Variants of an antibody Fv against a cupin type-2 domain-containing protein

The target is a cupin type-2 domain-containing protein from Gammaproteobacteria: MFNYTLYENLLEEIEIPRVGITSRPLYQGDKVRAVIFGFAENEEMTEHTASSPAIVQVLEGECIFTFDQEPRTMTPGSWAIMDAKMPHSIQATKPLKFLLHLLKDNQ

The starting Fv, numbered sequentially along each chain (H: heavy, L: light, target residues unprefixed), is: VH: QVQLVQSGAEVKKPGSSVKVSCKASGYIFIHSEYSWVRQAPGQGLEYLGYIFLMIFDENYNEKFKGRVTITADKSTSTAYMELSSLRSEDTAVYYCARIHKVGRKKKKEQVWGQGTMVTVSS VL: DVVMTQSPLSLPVTLGQPASISCRSSQSLVGPNGISYLNWFQQRPGQSPRRLIYKASERASGVPDRFSGSGSGTDFTLKISRVEAEDVGVYYCMQDRALPYTFGQGTKLEIK

All structures and binding effects here are model predictions and may differ from what experiments would show.

Trial 1 puts threonine in place of H:Tyr50, arginine in place of H:Lys105 and arginine in place of L:Tyr101. Originally, H:Tyr50 grazes Ala50 and Ser51, H:Lys105 grazes Thr46, and L:Tyr101 hydrogen-bonds to Lys85. This sequence is predicted to bind far more loosely than the start, which remains the reference (the best design so far). No reliable pose emerges. Repulsion between L:Arg101 and Lys85 is plausible, but no edit can be singled out.

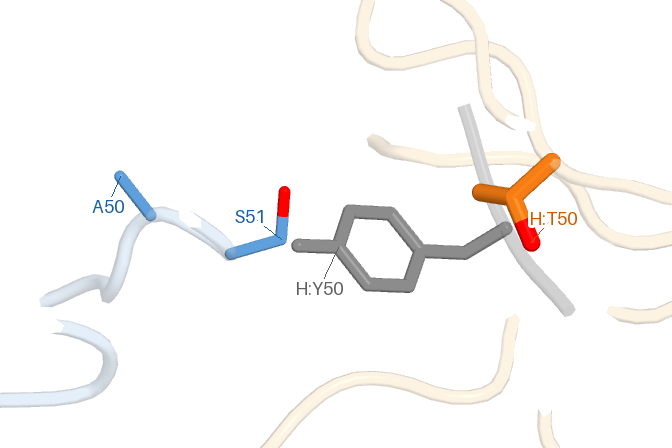
Threonine in place of H:Tyr50 near Ala50 and Ser51, with the old side chain gray, the new one orange and target residues blue. These views use one predicted model apiece and draw its polar contacts as dashes; a bond that most other predictions lack is treated as absent in the text.

Trial 2 puts threonine in place of both H:Ile55 and H:Phe56, and tyrosine in place of H:Val102. H:Ile55 rests against Phe37, Met45, Ala50 and Leu100, H:Phe56 against Pro25 and Val35, and H:Val102 against Ile21. Compared with the reference, these edits produce about equivalent predicted binding and are not kept. H:Thr55 retains Phe37 and Leu100, H:Thr56 retains its packing and a backbone hydrogen bond to Arg33, and H:Tyr102 meets His48. Threonine's methyl group may preserve enough nonpolar contact.

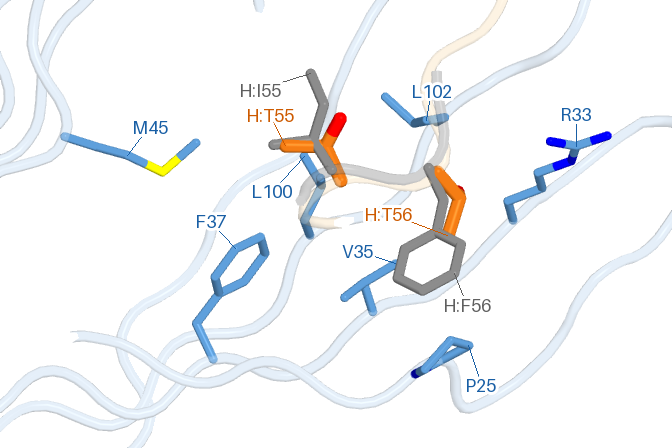
Threonine in place of H:Ile55 and H:Phe56, with Pro25, Val35, Phe37 and Leu100.

Trial 3 tests isoleucine in place of H:Phe52, histidine in place of H:Gly103 and tyrosine in place of H:Arg104. The phenylalanine lies against His48, the glycine pairs backbone to backbone with Glu44, and the arginine hydrogen-bonds to the Asn42 backbone. The prediction reads as a loss for binding, and the reference stands. The variant cannot be placed with confidence, so contacts do not explain the loss.

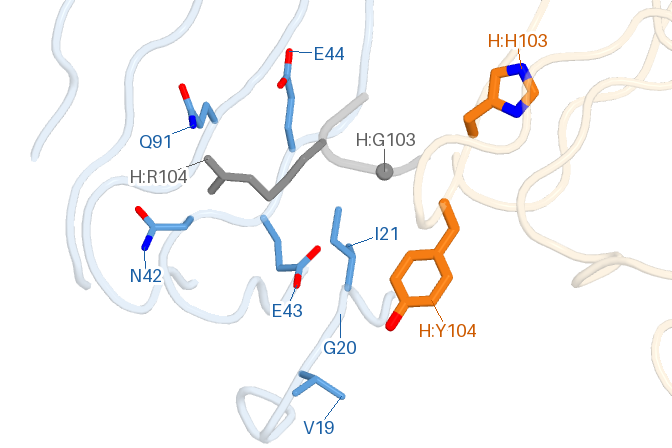
Tyrosine in place of H:Arg104 and histidine in place of H:Gly103, laid onto the reference pose near Asn42, Glu43 and Glu44.

Trial 4 puts leucine in place of H:Met54, a CDR-H2 residue that contacts Phe37 and Met45 and bonds through its backbone to Ser23. Against the reference, the variant's predicted binding is judged far better, and it becomes the new reference. Leucine keeps those contacts and adds Ile21. Elsewhere, H:Val102 gains Glu43 and L:Tyr37 gains Pro87, while H:Ile55 loses Ala50. The branched, less flexible side chain probably fits this hydrophobic patch on the target's strands more snugly.

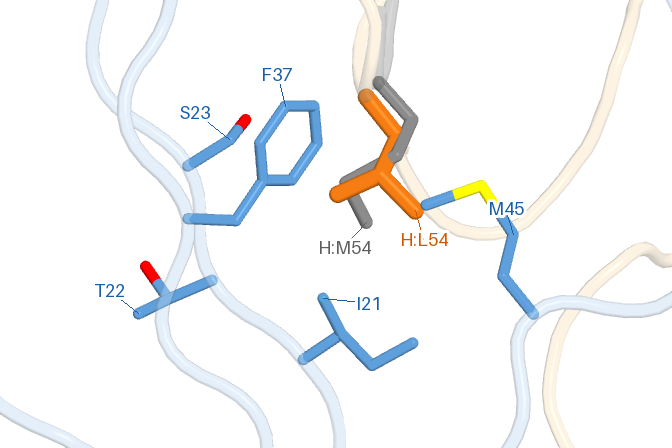
Leucine in place of H:Met54, with Ile21, Ser23, Phe37 and Met45.

Trial 5 combines tyrosine in place of H:Leu54, tyrosine in place of H:Val102 and alanine in place of L:Tyr37. The leucine occupies the hydrophobic patch, the valine touches Ile21 and Glu43, and L:Tyr37 touches Pro87. In predicted binding, this is a large step backward, and the edits are dropped. No dependable pose is available. Crowding at H:54 and lost packing against Pro87 are both possible causes.

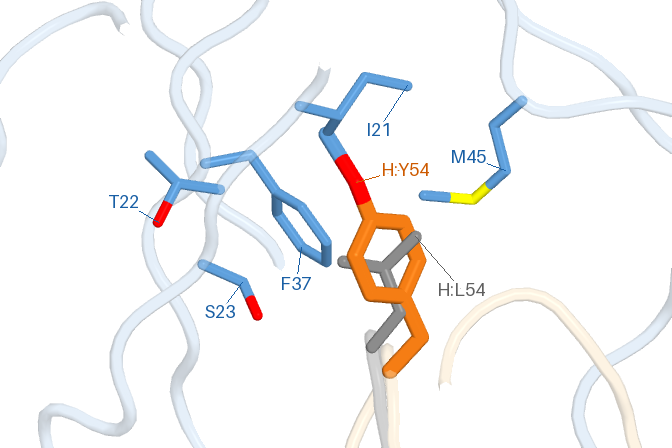
Tyrosine in place of H:Leu54, with Ile21, Phe37 and Met45.

Trial 6 puts histidine in place of H:Phe52, glutamine in place of L:Ile35 and tyrosine in place of L:Lys55. The phenylalanine contacts Met45 and His48, the isoleucine contacts Gln69, and the lysine forms a salt bridge with Glu47. This sequence is predicted to bind more loosely and is set aside. The pose shifts: H:His52 only brushes His48, L:Gln35 has no lasting contact, and L:Tyr55 only brushes Pro87. Losing nonpolar packing and the charge pair together may account for the result.

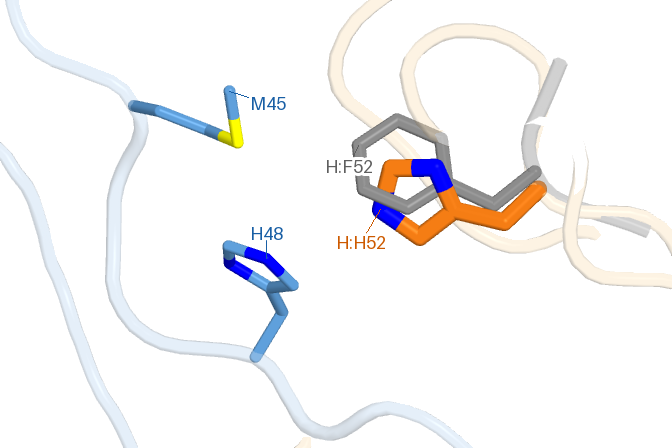
Histidine in place of H:Phe52, beside Met45 and His48.

Trial 7 tests leucine in place of H:Asn59, arginine in place of H:Gly103 and tyrosine in place of L:Asn33. H:Asn59 touches Ser51, H:Gly103 bonds to the Glu44 backbone, and L:Asn33 hydrogen-bonds to Asp68 and touches Gln69. These edits produce computed binding about equivalent to that of the reference, which stays. H:Leu59 still touches Ser51, and H:Arg103 keeps the backbone bond while adding a salt bridge with Glu44. L:Tyr33 lies against Gln69 and Glu70 without bonding to Asp68, and L:Tyr101 loses its bond to Lys85. Gains and losses may cancel.

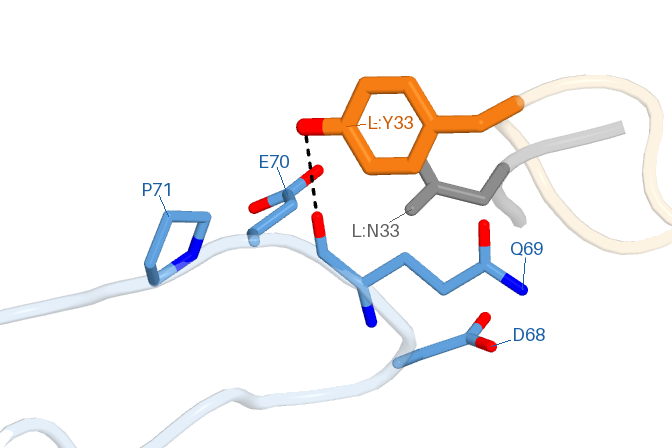
Tyrosine in place of L:Asn33 near Asp68, Gln69 and Glu70, with the old binder laid onto the new pose.

Trial 8 puts histidine in place of L:Asn33, the same CDR-L1 residue facing Asp68 and Gln69. The edit appears to be essentially a non-event for predicted binding and is not retained. Histidine keeps the packing and a bond to the Asp68 backbone and reaches Glu70, but its own backbone no longer bonds to Asp68. The exchange seems roughly even.

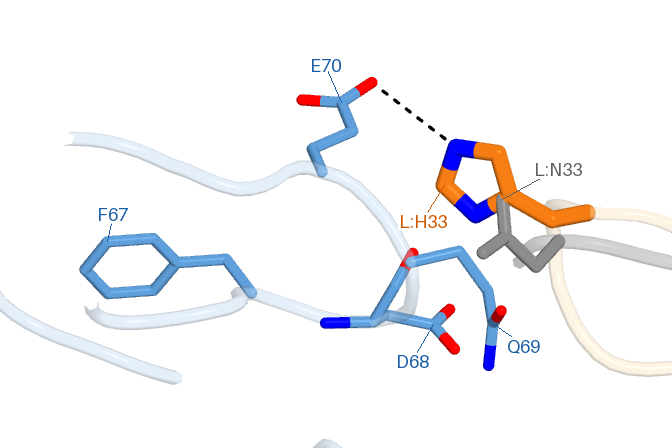
Histidine in place of L:Asn33, with Asp68, Gln69 and Glu70.

Trial 9 puts tryptophan in place of H:Phe52, which sits against Met45 and His48. The variant's modelled binding is judged worse, so phenylalanine stays. Tryptophan touches the same residues, while H:Leu54 gains Thr22 and H:Lys101 loses its hydrogen bond to the Glu47 backbone. The larger ring may disturb its neighbors without finding a new partner of its own.

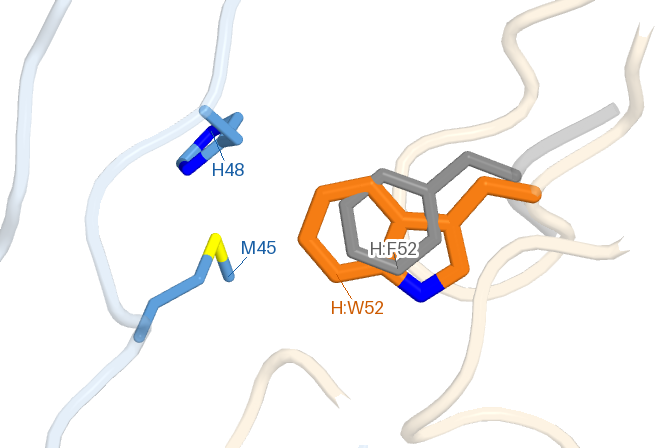
Tryptophan in place of H:Phe52, beside Met45 and His48.

Trial 10 combines glutamate in place of H:Ile99, proline in place of H:Lys108 and serine in place of L:Asn33. In CDR-H3, H:Ile99 has no persistent target contact and H:Lys108 only grazes Glu47, whereas L:Asn33 bonds to Asp68. In predicted binding, the combination is an improvement, and all three edits enter the reference. L:Ser33 keeps its backbone bond and packing, and its hydroxyl bonds to the Asp68 side chain, which may suit a short donor. Neither H:Glu99 nor H:Pro108 steadily touches the target, though they could influence loop shape. The contributions cannot be separated.

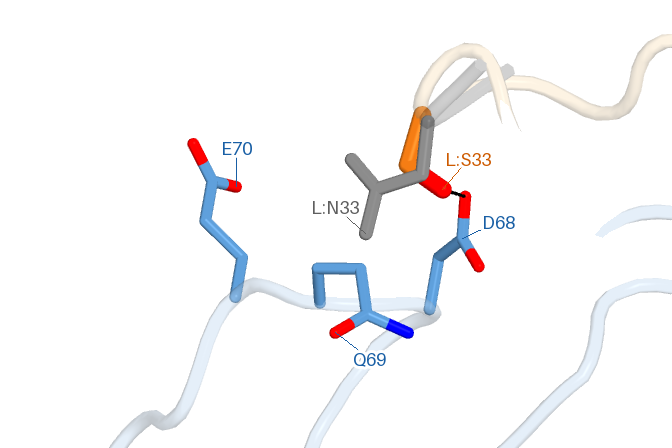
Serine in place of L:Asn33, with Asp68, Gln69 and Glu70.

Trial 11 puts tyrosine in place of H:Leu54, threonine in place of H:Lys101 and histidine in place of L:Pro32. The leucine contacts Ile21, Phe37 and Met45, the lysine bonds to Thr46 and Glu47 and lies along His48, and the proline touches Asp68. This sequence is predicted to bind more loosely, leaving the reference unchanged. In a shifted pose, H:Tyr54 bonds to the Ile21 backbone but loses Phe37, H:Thr101 merely rests against Glu47, and L:His32 skims Asp83. A poorly fitting ring and the lost CDR-H3 hydrogen bonds are likely contributors.

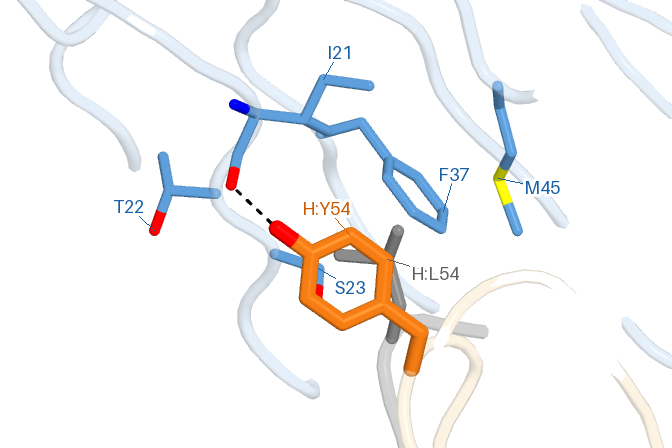
Tyrosine in place of H:Leu54, with Ile21, Ser23, Phe37 and Met45.

Trial 12 tests tyrosine in place of H:Phe52 and tryptophan in place of both H:Leu54 and H:Gly103. These residues contact His48, the hydrophobic patch and the Glu44 backbone, respectively. Compared with the reference, the edits produce far looser predicted binding and are discarded. The binder moves: H:Tyr52 keeps His48, but H:Trp54 leaves Ile21, Ser23 and Phe37, and H:Trp103 trades Glu44 for Glu47 and Pro87. The combined bulk probably prevents the original seating.

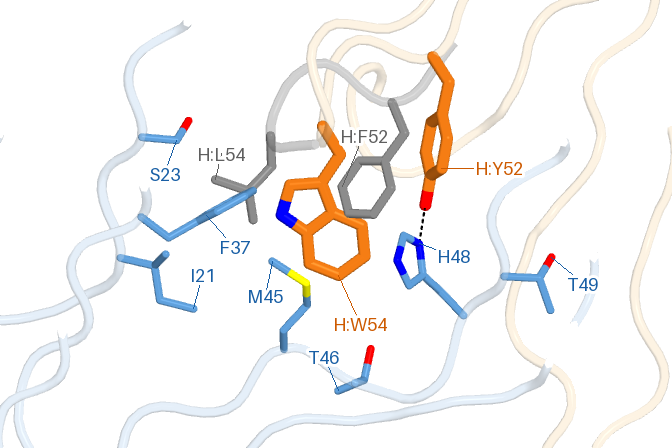
Tryptophan in place of H:Leu54 and tyrosine in place of H:Phe52, with Ile21, Phe37, Met45 and His48.

Trial 13 puts phenylalanine in place of L:Gly31, arginine in place of L:Tyr37 and glutamate in place of L:Tyr101. The glycine scarcely reaches Asp68, L:Tyr37 bonds to Asp68 and touches Pro87, and L:Tyr101 bonds to Lys85. The prediction reads as a gain for binding, and this variant becomes the reference. L:Phe31 covers Asp68, Lys85, Met86 and Pro87, while salt bridges join L:Arg37 to Glu47 and L:Glu101 to Lys85. L:Pro32 loses Asp68. Added packing and complementary charges plausibly explain the gain, although no edit is tested alone.

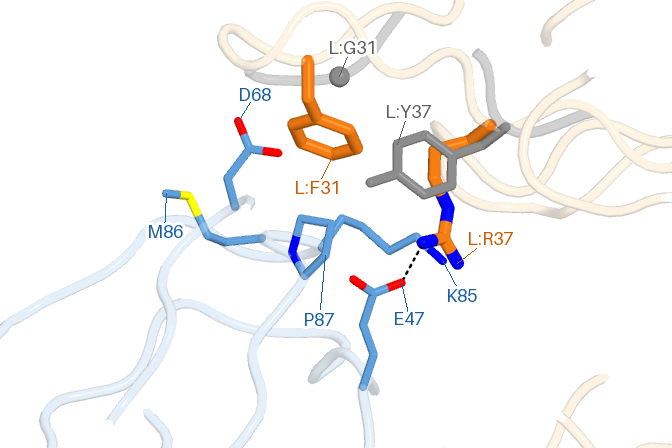
Phenylalanine in place of L:Gly31 and arginine in place of L:Tyr37, with Glu47, Asp68, Lys85, Met86 and Pro87.

Trial 14 puts phenylalanine in place of H:Tyr50, which now hydrogen-bonds to the Ser51 backbone. The variant's predicted binding is judged about equivalent, and the reference keeps tyrosine. Phenylalanine rests against Ser51 without the bond, suggesting that the hydroxyl adds little as long as the ring remains.

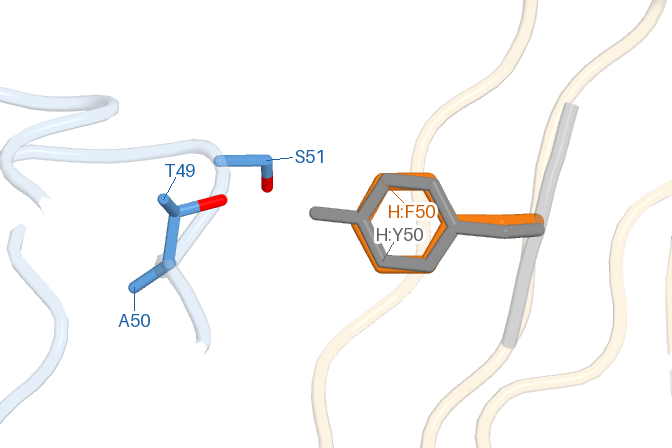
Phenylalanine in place of H:Tyr50, with Thr49, Ala50 and Ser51.

The best design overall is the trial 13 variant, which carries H:Leu54, H:Glu99, H:Pro108, L:Phe31, L:Ser33, L:Arg37 and L:Glu101. It has a confidently modelled interface and ranks far above the start in predicted binding. Its sequence is: VH: QVQLVQSGAEVKKPGSSVKVSCKASGYIFIHSEYSWVRQAPGQGLEYLGYIFLLIFDENYNEKFKGRVTITADKSTSTAYMELSSLRSEDTAVYYCAREHKVGRKKKPEQVWGQGTMVTVSS VL: DVVMTQSPLSLPVTLGQPASISCRSSQSLVFPSGISRLNWFQQRPGQSPRRLIYKASERASGVPDRFSGSGSGTDFTLKISRVEAEDVGVYYCMQDRALPETFGQGTKLEIK

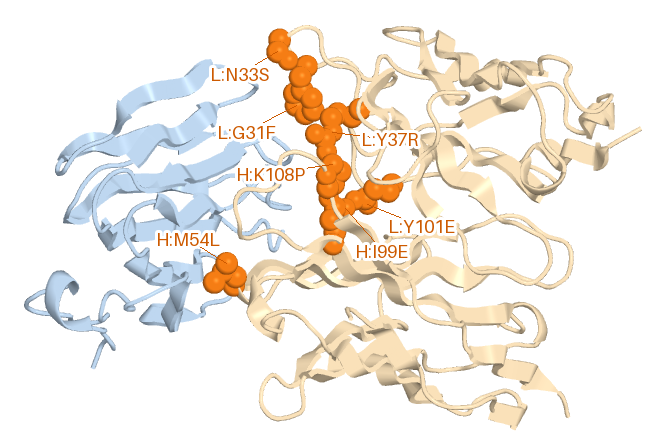
The whole final complex, with the target pale blue, the binder pale orange and side chains that differ from the start as orange spheres.

The predictions favor a binder whose CDR-H2 covers Ile21, Phe37 and Met45 with hydrophobic side chains of moderate size. Leucine at H:54 has the clearest support, and phenylalanine at H:52 is preferred to tryptophan against Met45 and His48. Around this core, the best design keeps the acidic H:Asp57 and H:Glu58 opposite Lys104 and Arg33, although neither is varied, and holds Thr46 and Glu44 through the backbones of H:Lys101 and H:Gly103. In the light chain, with evidence from grouped edits, the predictions favor an aromatic ring at L:31, a small hydrogen-bond donor at L:33, a positive charge at L:37 facing Glu47 and a negative charge at L:101 facing Lys85.

Phenylalanine at H:50, threonine at H:55 and H:56, and arginine at H:103 appear tolerated, without a predicted benefit. The less favored combinations argue for avoiding large aromatics at H:54, a positive charge beside Lys85, and replacements that give up the hydrogen bonds of H:Lys101 or the salt bridge of L:Lys55.